Minibinder substitutions against a DUF7668 domain-containing protein

The site on this DUF7668 domain-containing protein mixes acidic side chains with exposed aliphatic and aromatic ones. A binder has to cover the nonpolar patches while supplying partners for any carboxylates it shields from water. All structures and outcomes here come from computational prediction and assessment of the interface, not from measurement.

Target sequence: MNKIEVEKNEEEELPIPDLWRPTFKAIVNAFVQKNYELSSGINNVNPVLENTAEQIKEYIEDYGEVLIELPDETWNTSVYICYGNYWNVLIDLYTEGEGLSDLVLKAEVRENNTEYLFDIRMVYVP

The starting minibinder, which is the initial lead: QEVLLHALENQRGNINPPYAFLFVKYQIRKRGLDLTDADIQEIADETWAEFRPFLEKYGGELSPSKLKIYFSRVARFYVARFLAR

Modelled complex:
Amino acid sequence: MNKIEVEKNEEEELPIPDLWRPTFKAIVNAFVQKNYELSSGINNVNPVLENTAEQIKEYIEDYGEVLIELPDETWNTSVYICYGNYWNVLIDLYTEGEGLSDLVLKAEVRENNTEYLFDIRMVYVP
Amino acid sequence: QEVLLHALENQRGNINPPYAFLFVKYQIRKRGLDLTDADIQEIADETWAEFRPFLEKYGGELSPSKLKIYFSRVARFYVARFLAR
């Protein structure tokens, strides 16, 4: 069993740790397929509540561009910050027509024994 | 180091001149551009000037998300226009 530690720096926005990146790619891939509830499940990601999924769907539809899978470029600008008991995470999203979009995925990450639990909060223009 | 994106969140979605400055600064930073605060303020002032009549006309008719999305498109236009000079 591996101990995995992510920096708990409450003073800085930091780049997304490598160990979280596959999970965020999986989440966004599900959104690209319009699966906003994450109905197939993603390991260590809590279910997305129905009203949260609907708000995400509506925001992306209102935005009017086609969401694409996260390119490696997102790791240059996406950030997290420690809020004591959890990490607040902001992932820059990409669209087919724009590349880097004005949409951001907001998530919260918490420690759970040797793993991390992910909660999806919203997609929005900040 | 600046905590810019989190500072933008603290405006709580109100679209006003202070928000316009922070949003434009955020757009400039995430694109890897290095503009002065004076340049950012100029772009934000132009963005607000175009957005304000739209807000007055449609603010009671459109959802907050639609207003924010339109604002971001106006900001993106003025950033691009500034850079083309």
């Amino acid at each position: 069993m591996n101990k995995i530690e992510v920096e708990k720096n409450e003073e800085e926005e930091l780049p997304i740790p490598d160990l979280w990146r596959p999970t965020f790619k999986a989440i966004v891939n599900a959104f690209v397929q319009k699966n906003y509830e994450l109905s197939s499940g993603i390991n260590n990601v809590n279910p997305v509540l129905e009203n949260t999924a609907e708000q995400i769907k509506e925001y992306i539809e209102d935005y009017g561009e086609v969401l694409i899978e996260l390119p490696d470029e997102t790791w240059n600008t996406s950030v997290y910050i420690c809020y004591g008991n959890y990490w607040n995470v902001l992932i820059d999203l990409y669209t087919e027509g724009e590349g880097l979009s004005d949409l951001v995925l907001k998530a919260e990450v918490r420690e759970n024994n040797t793993e991390y639990l992910f909660d999806i909060r919203m997609v929005y223009v900040p | 180091q600046e905590v810019l994106l989190h500072a933008l969140e603290n405006q709580r979605g109100n679209i006003n001149p202070p928000y316009a400055f922070l949003f434009v600064k955020y757009q400039i930073r995430k694109r890897g551009l290095d503009l002065t605060d004076a340049d950012i303020q100029e772009i934000a002032d132009e963005t607000w000037a175009e957005f304000r009549p739209f807000l007055e006309k449609y603010g009671g008719e459109l959802s907050p998300s639609k207003l924010k999305i339109y604002f971001s498109r106006v900001a993106r236009f003025y950033v691009a226009r500034f850079l083309a000079r």

Each design is made from the current lead and compared with it. Residues belong to the binder unless marked as the target's. Where substitutions come together, the outcome belongs to the pair.

Arg31 to Glu in helix 2 and Arg76 to Asn in helix 4 decrease predicted affinity sharply. Arg31 only grazes the target, but Arg76 forms salt bridges with target Glu98 and Asp102 and a hydrogen bond to the target's Leu100 backbone. The variant has no reliable pose, plausibly because it withdraws positive charge from an acidic patch and adds a carboxylate.

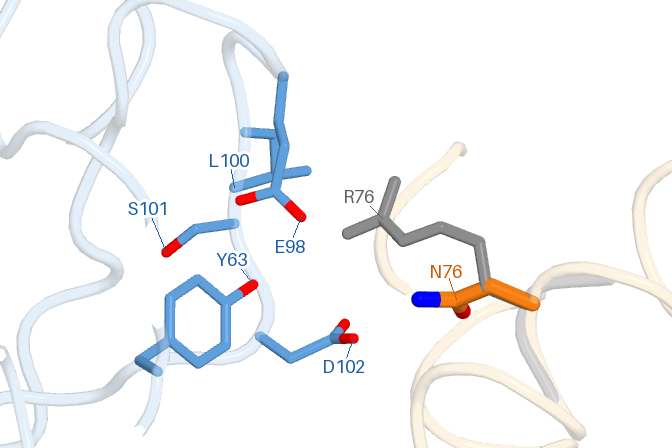
Arg76 to Asn, laid onto the earlier pose near target Glu98, Leu100 and Asp102, with the old side chain gray, the new orange and target residues blue. These views use one predicted model apiece and draw its polar contacts as dashes; the text counts only contacts that most of the models share.

With Leu4 to Asp and Leu8 to Trp, both in helix 1, predicted affinity decreases. Leu4 brushes target Glu13 and Leu8 rests against target Pro126, whereas neither replacement keeps a steady contact. Neighboring Leu5 also loses contacts, suggesting that the helix sits less well.

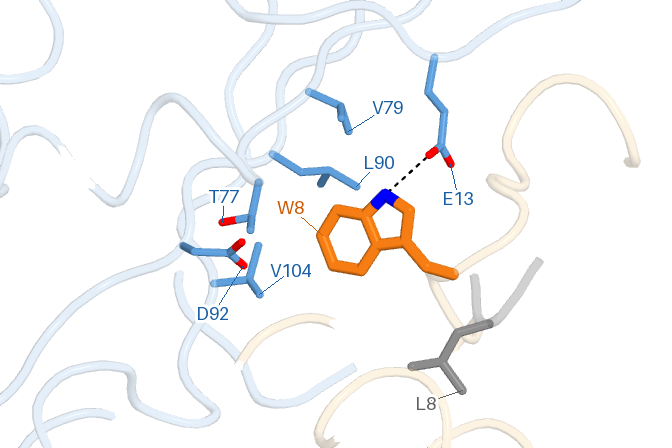
Leu8 to Trp, with the old binder laid onto the new pose near target Glu13, Val79 and Leu90.

Leu5 to Asn and Ala7 to Gln, in helix 1, increase predicted affinity. Position 5 keeps its backbone hydrogen bond to target Glu13 and trades packing on target Leu90 and Pro126 for packing on target Glu13 and Val79. Its new amide also hydrogen bonds to that glutamate, which leucine's side chain cannot do. Position 7 makes no steady contact either way, so Asn5 is the likelier contributor. This design becomes the current lead.

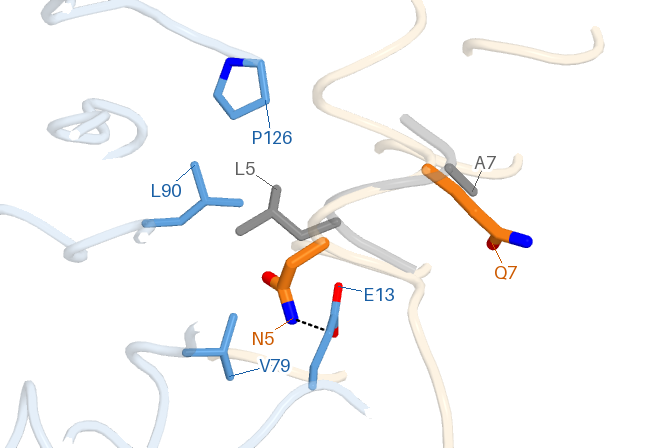
Leu5 to Asn and Ala7 to Gln, with target Glu13, Val79, Leu90 and Pro126.

Glu9 to Gln in helix 1 and Lys30 to Ile in helix 2 bring a large decrease in predicted affinity. In the lead, Glu9 pairs with target Lys106 and Lys30 with target Asp92. Gln9 instead hydrogen bonds to target Tyr124, and Ile30 lies against target Leu100. These neutral contacts apparently cannot replace the salt bridges, and Asn5 also loses target Glu13.

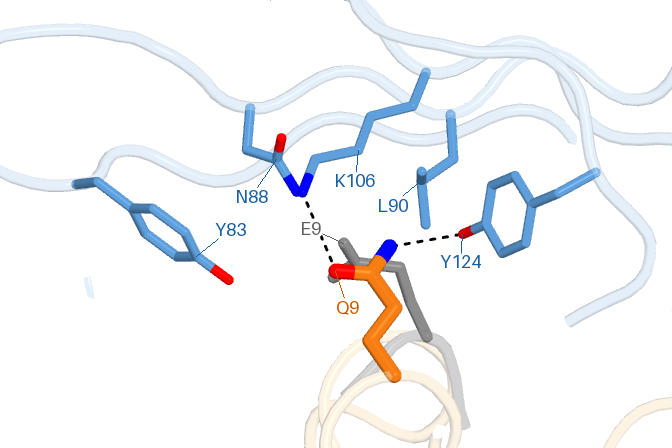
Glu9 to Gln, with target Lys106 and Tyr124.

For Glu9 to Phe with Ser72 to Asp in helix 4, predicted affinity decreases steeply. No dependable pose emerges, so the explanation rests on the old contacts. Phenylalanine cannot form a salt bridge with target Lys106, and aspartate would put like charge where Ser72 touches target Asp102.

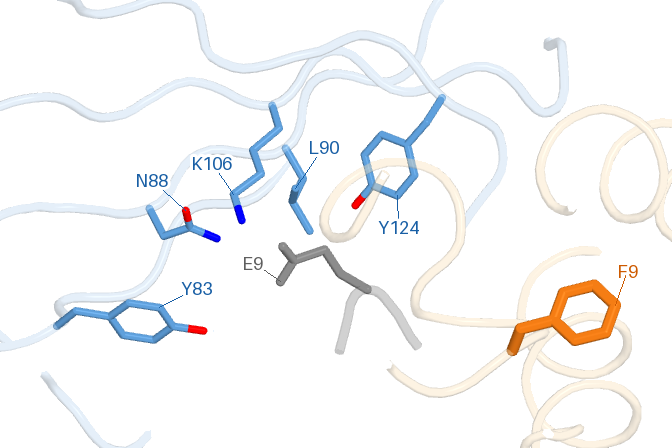
Glu9 to Phe, laid onto the earlier pose near target Lys106 and Tyr124.

Asn10 to Gln in helix 1 and Lys30 to Tyr decrease predicted affinity greatly. Position 10 loses only a glancing contact with target Tyr83. Tyr30 covers target Thr77, Asp92 and Leu100 and hydrogen bonds to the aspartate, but Asn5 lets go of target Glu13. Broader packing seems a poor exchange for lysine's charge.

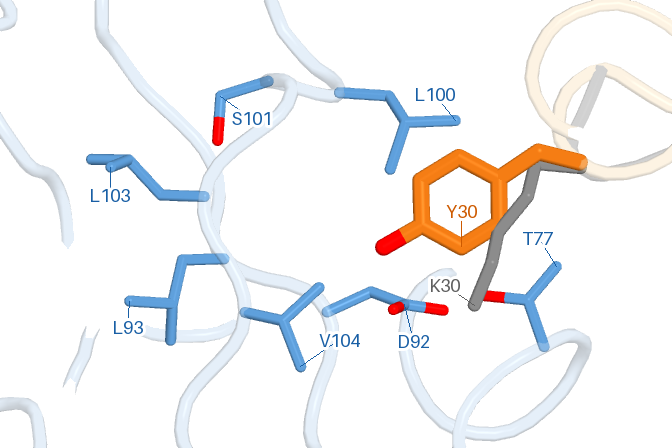
Lys30 to Tyr, with target Thr77, Asp92 and Leu100.

When Asn5 returns to Leu alongside Arg73 to Pro in helix 4, predicted affinity decreases markedly. Leu5 touches target Leu90 but gives up the hydrogen bonds to target Glu13. Pro73 loses arginine's bond to the target's Tyr63 backbone and, lacking an amide hydrogen, may distort the helix.

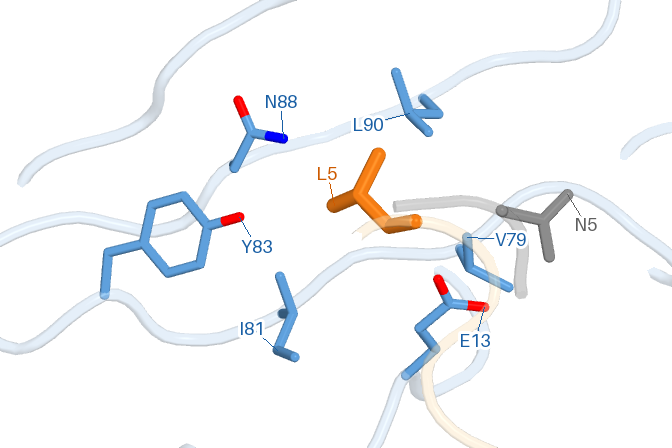
Asn5 to Leu, with target Glu13, Val79 and Leu90.

Tyr26 to Asp in helix 2 and Arg73 to Gln produce a large decrease in predicted affinity. The ring that lies against target Pro126 gives way to a short carboxylate with no steady partner, probably a poor fit on this acidic face. Gln73 scarcely reaches target Tyr63, and the backbone hydrogen bond is gone.

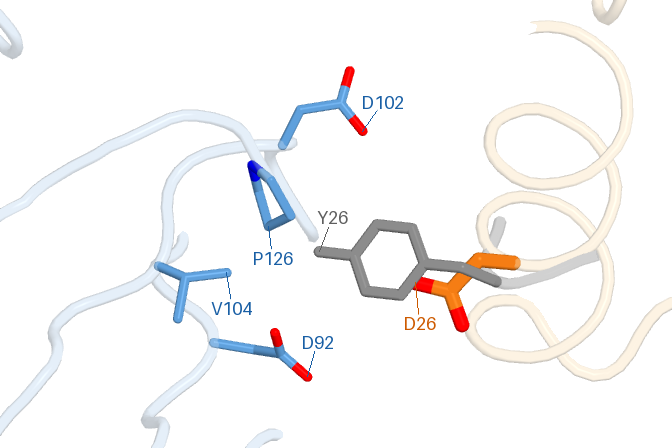
Tyr26 to Asp, with target Asp92, Asp102 and Pro126.

After Tyr19 to Asn and Arg31 to Ala, both in helix 2, predicted affinity decreases sharply. In the lead, Tyr19 meets target Pro126 and Arg31 meets target Leu100, each by packing and a hydrogen bond to the backbone. Neither shorter replacement holds a contact, presumably for lack of reach.

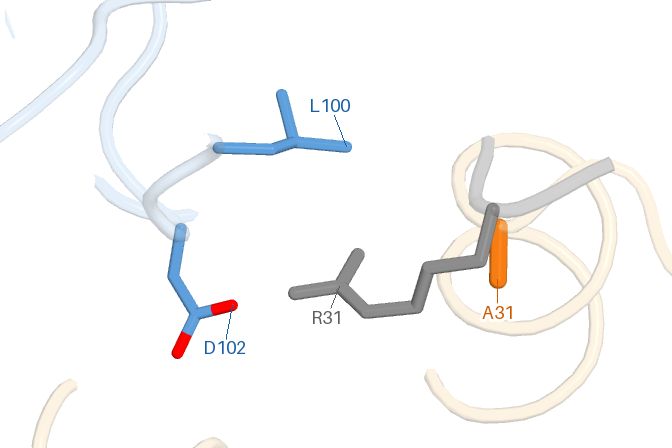
Arg31 to Ala, with target Leu100 and Asp102.

Val3 to Asp in the N-terminal loop and Leu8 to Thr decrease predicted affinity. Val3's packing on target Glu13 and Leu8's on target Pro126 both disappear. Repulsion between Asp3 and the glutamate may explain why Asn5 loses its hold there too.

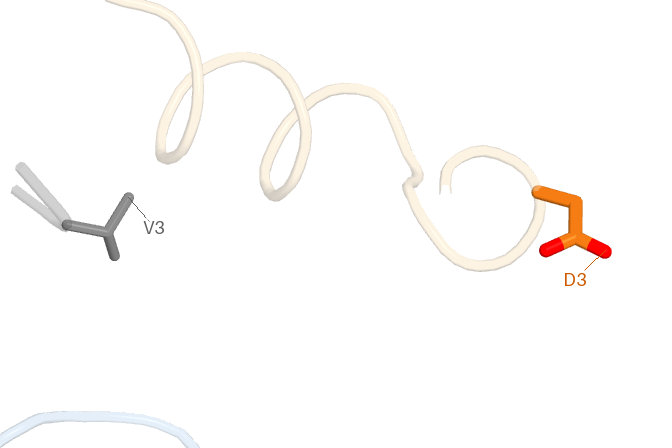
Val3 to Asp, with the old binder laid onto the new pose and no target residue close enough to draw.

With Leu4 to Ile and Ser72 to Pro, predicted affinity decreases. Position 4 still just grazes target Glu13, and Pro72 still touches target Asp102. However, Phe23 and Gln27 in helix 2 lose that aspartate, so proline may be disturbing how the helices sit together.

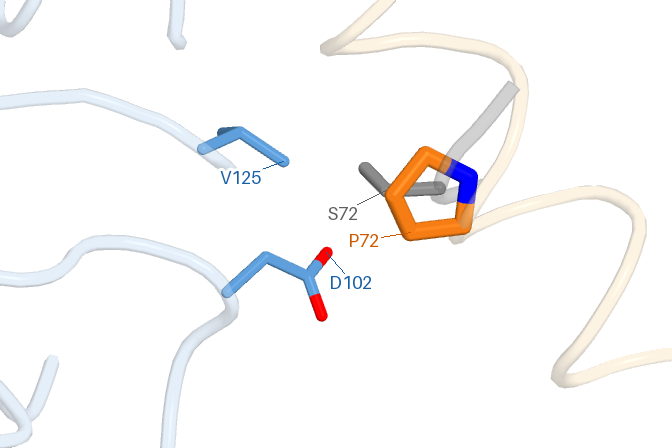
Ser72 to Pro, with target Asp102 and Val125.

Asn5 to Asp and Arg31 to Asn leave predicted affinity about the same. Asp5 keeps the backbone bond to target Glu13 but puts like charge near target Glu13 and Asp92, while Asn31 loses the bond to target Leu100. New hydrogen bonds from Leu4 and Ser65 may compensate. Arg31 appears dispensable here, and the lead stands.

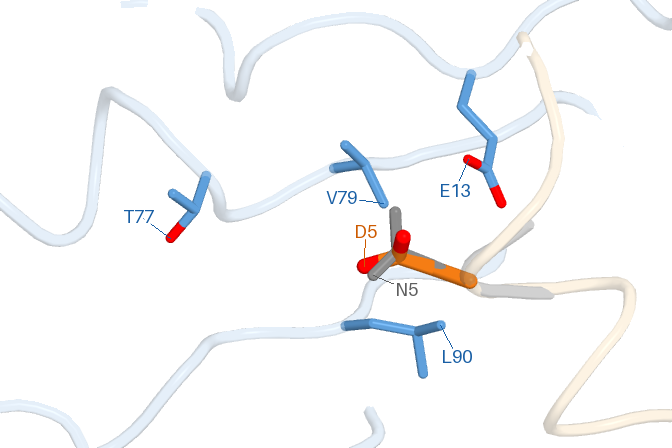
Asn5 to Asp, with target Glu13, Val79 and Leu90.

Val3 to Ala with Gln27 to Ala in helix 2 makes little difference to predicted affinity. Ala3 still rests on target Glu13, while Ala27 gives up a hydrogen bond to target Asp102. That bond seems expendable, perhaps because Arg76 also serves this carboxylate. Neither substitution is kept.

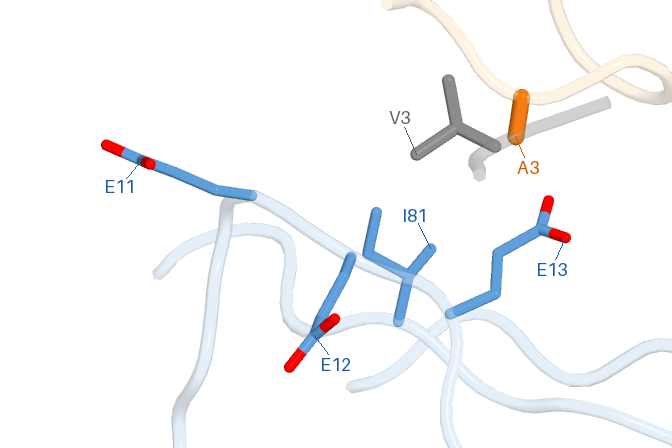
Val3 to Ala, with target Glu11, Glu12 and Glu13.

Lys30 to Arg and Ser65 to Gly in helix 4 decrease predicted affinity. Arg30 retains the salt bridge to target Asp92 and adds contacts with target Leu100 and Ser101. Gly65 loses most of serine's packing on target Tyr59 and may loosen the helix. Val3 and Asn5 also lose contacts with target Glu13, so the cause is uncertain.

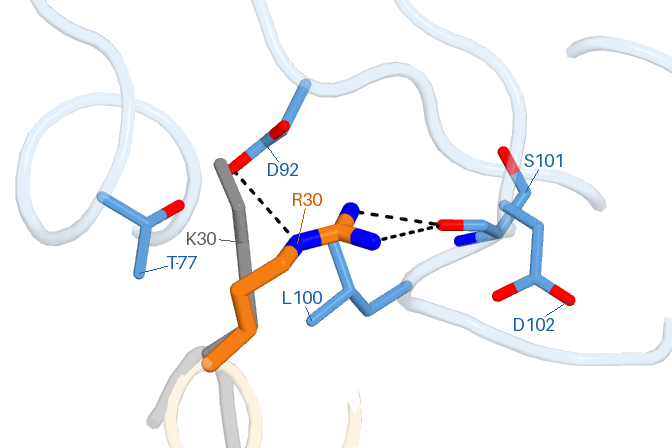
Lys30 to Arg, with target Asp92, Leu100 and Ser101.

With Val3 to Thr and His6 to Gln in helix 1, predicted affinity increases. Threonine keeps valine's branched shape and packing on target Glu13, and its hydroxyl adds a hydrogen bond to it. Gln6 trades histidine's bonds to target Glu13 and Asn88, and its packing on target Ile81 and Leu90, for a hydrogen bond to target Tyr83. Well-placed polar groups may outweigh the lost contacts. Both substitutions carry forward in the current lead.

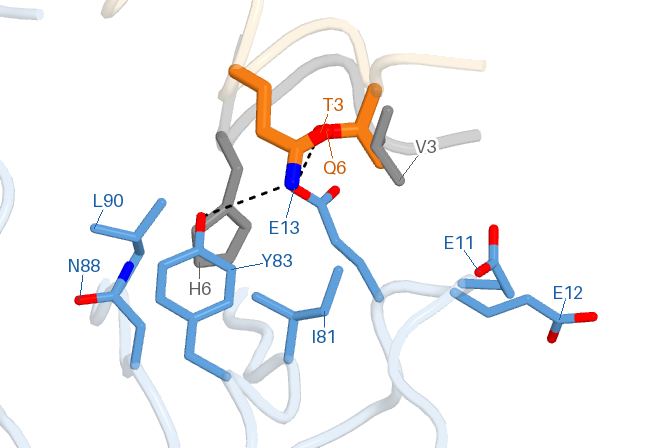
His6 to Gln and Val3 to Thr, with target Glu13, Ile81, Tyr83 and Asn88.

Arg12 to Lys in helix 1 and Lys68 to Leu in helix 4 leave predicted affinity essentially unchanged. Lys12 loses arginine's packing on target Met122 and Tyr124. Leu68 meets target Val125 as lysine does, suggesting that this contact needs only a hydrocarbon chain. The lead stays.

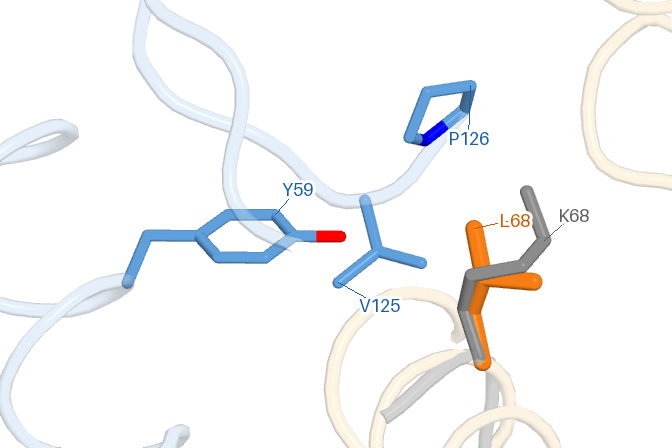
Lys68 to Leu, with target Tyr59, Val125 and Pro126.

For Ile28 to Val in helix 2 and Gly60 to Ser in helix 3, predicted affinity holds steady. Neither position makes a lasting target contact before or after, which fits the result. The pair is not kept.

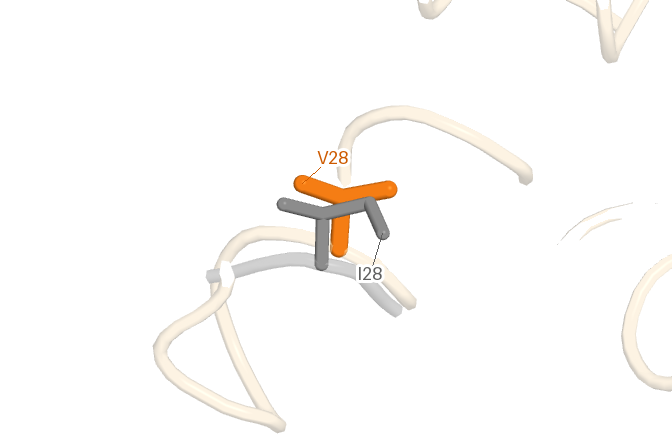
Ile28 to Val, with no target residue close enough to draw.

Asn5 to Lys and Gln27 to Arg decrease predicted affinity. Arg27 upgrades a hydrogen bond with target Asp102 to salt bridges with target Glu98 and Asp102. Lys5, however, touches only target Leu90, and the hydrogen bonds from positions 3, 5 and 6 vanish. The long lysine may unseat the N-terminal end despite its complementary charge.

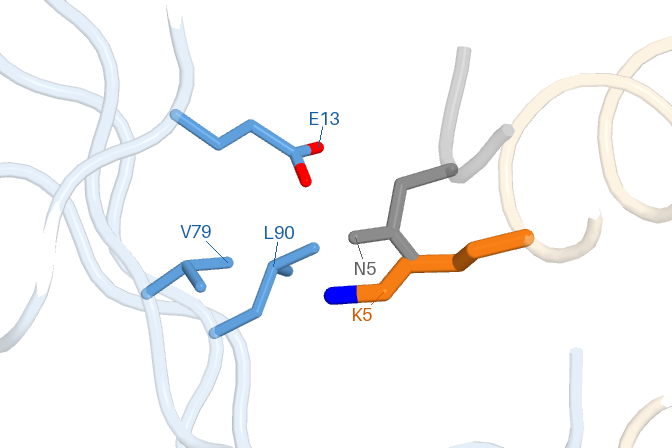
Asn5 to Lys, with target Glu13, Val79 and Leu90.

The best design overall carries Val3 to Thr, Leu5 to Asn, His6 to Gln and Ala7 to Gln. Its predicted affinity is far higher than the starting design's, and its interface is confidently modelled.

Final sequence: QETLNQQLENQRGNINPPYAFLFVKYQIRKRGLDLTDADIQEIADETWAEFRPFLEKYGGELSPSKLKIYFSRVARFYVARFLAR

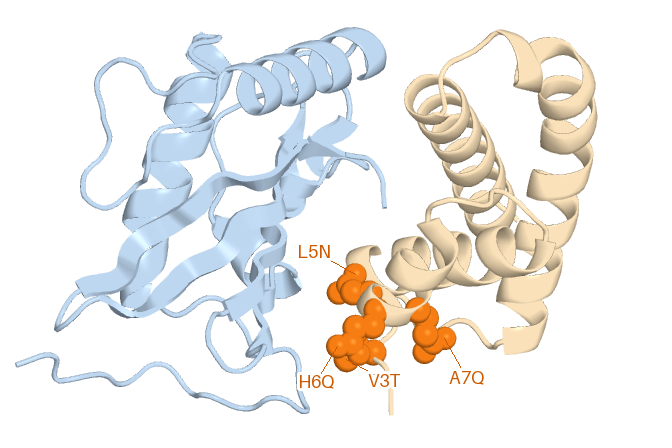
The final complex, with the target pale blue, the binder pale orange and side chains that differ from the start as orange spheres.

Although no substitution is tested alone, the predictions favor compact, neutral hydrogen bonders at the binder's N-terminal end: Thr3 and Asn5 for target Glu13, and Gln6 for target Tyr83. They favor matched charges elsewhere, with Glu9 facing target Lys106, Lys30 facing target Asp92, and Arg76 facing target Glu98 and Asp102. Tyr19 and Tyr26 supply rings for target Pro126, while Arg73 reaches the target's Tyr63 backbone and small, neutral Ser65 and Ser72 sit against target Tyr59 and Asp102. Positions 12, 28, 60 and 68 tolerate the replacements tried.

The predictions argue against neutralizing those salt bridges, shrinking the tyrosines, placing aspartate at positions 3, 26 or 72, putting proline or glycine into helix 4, and using leucine or lysine at position 5.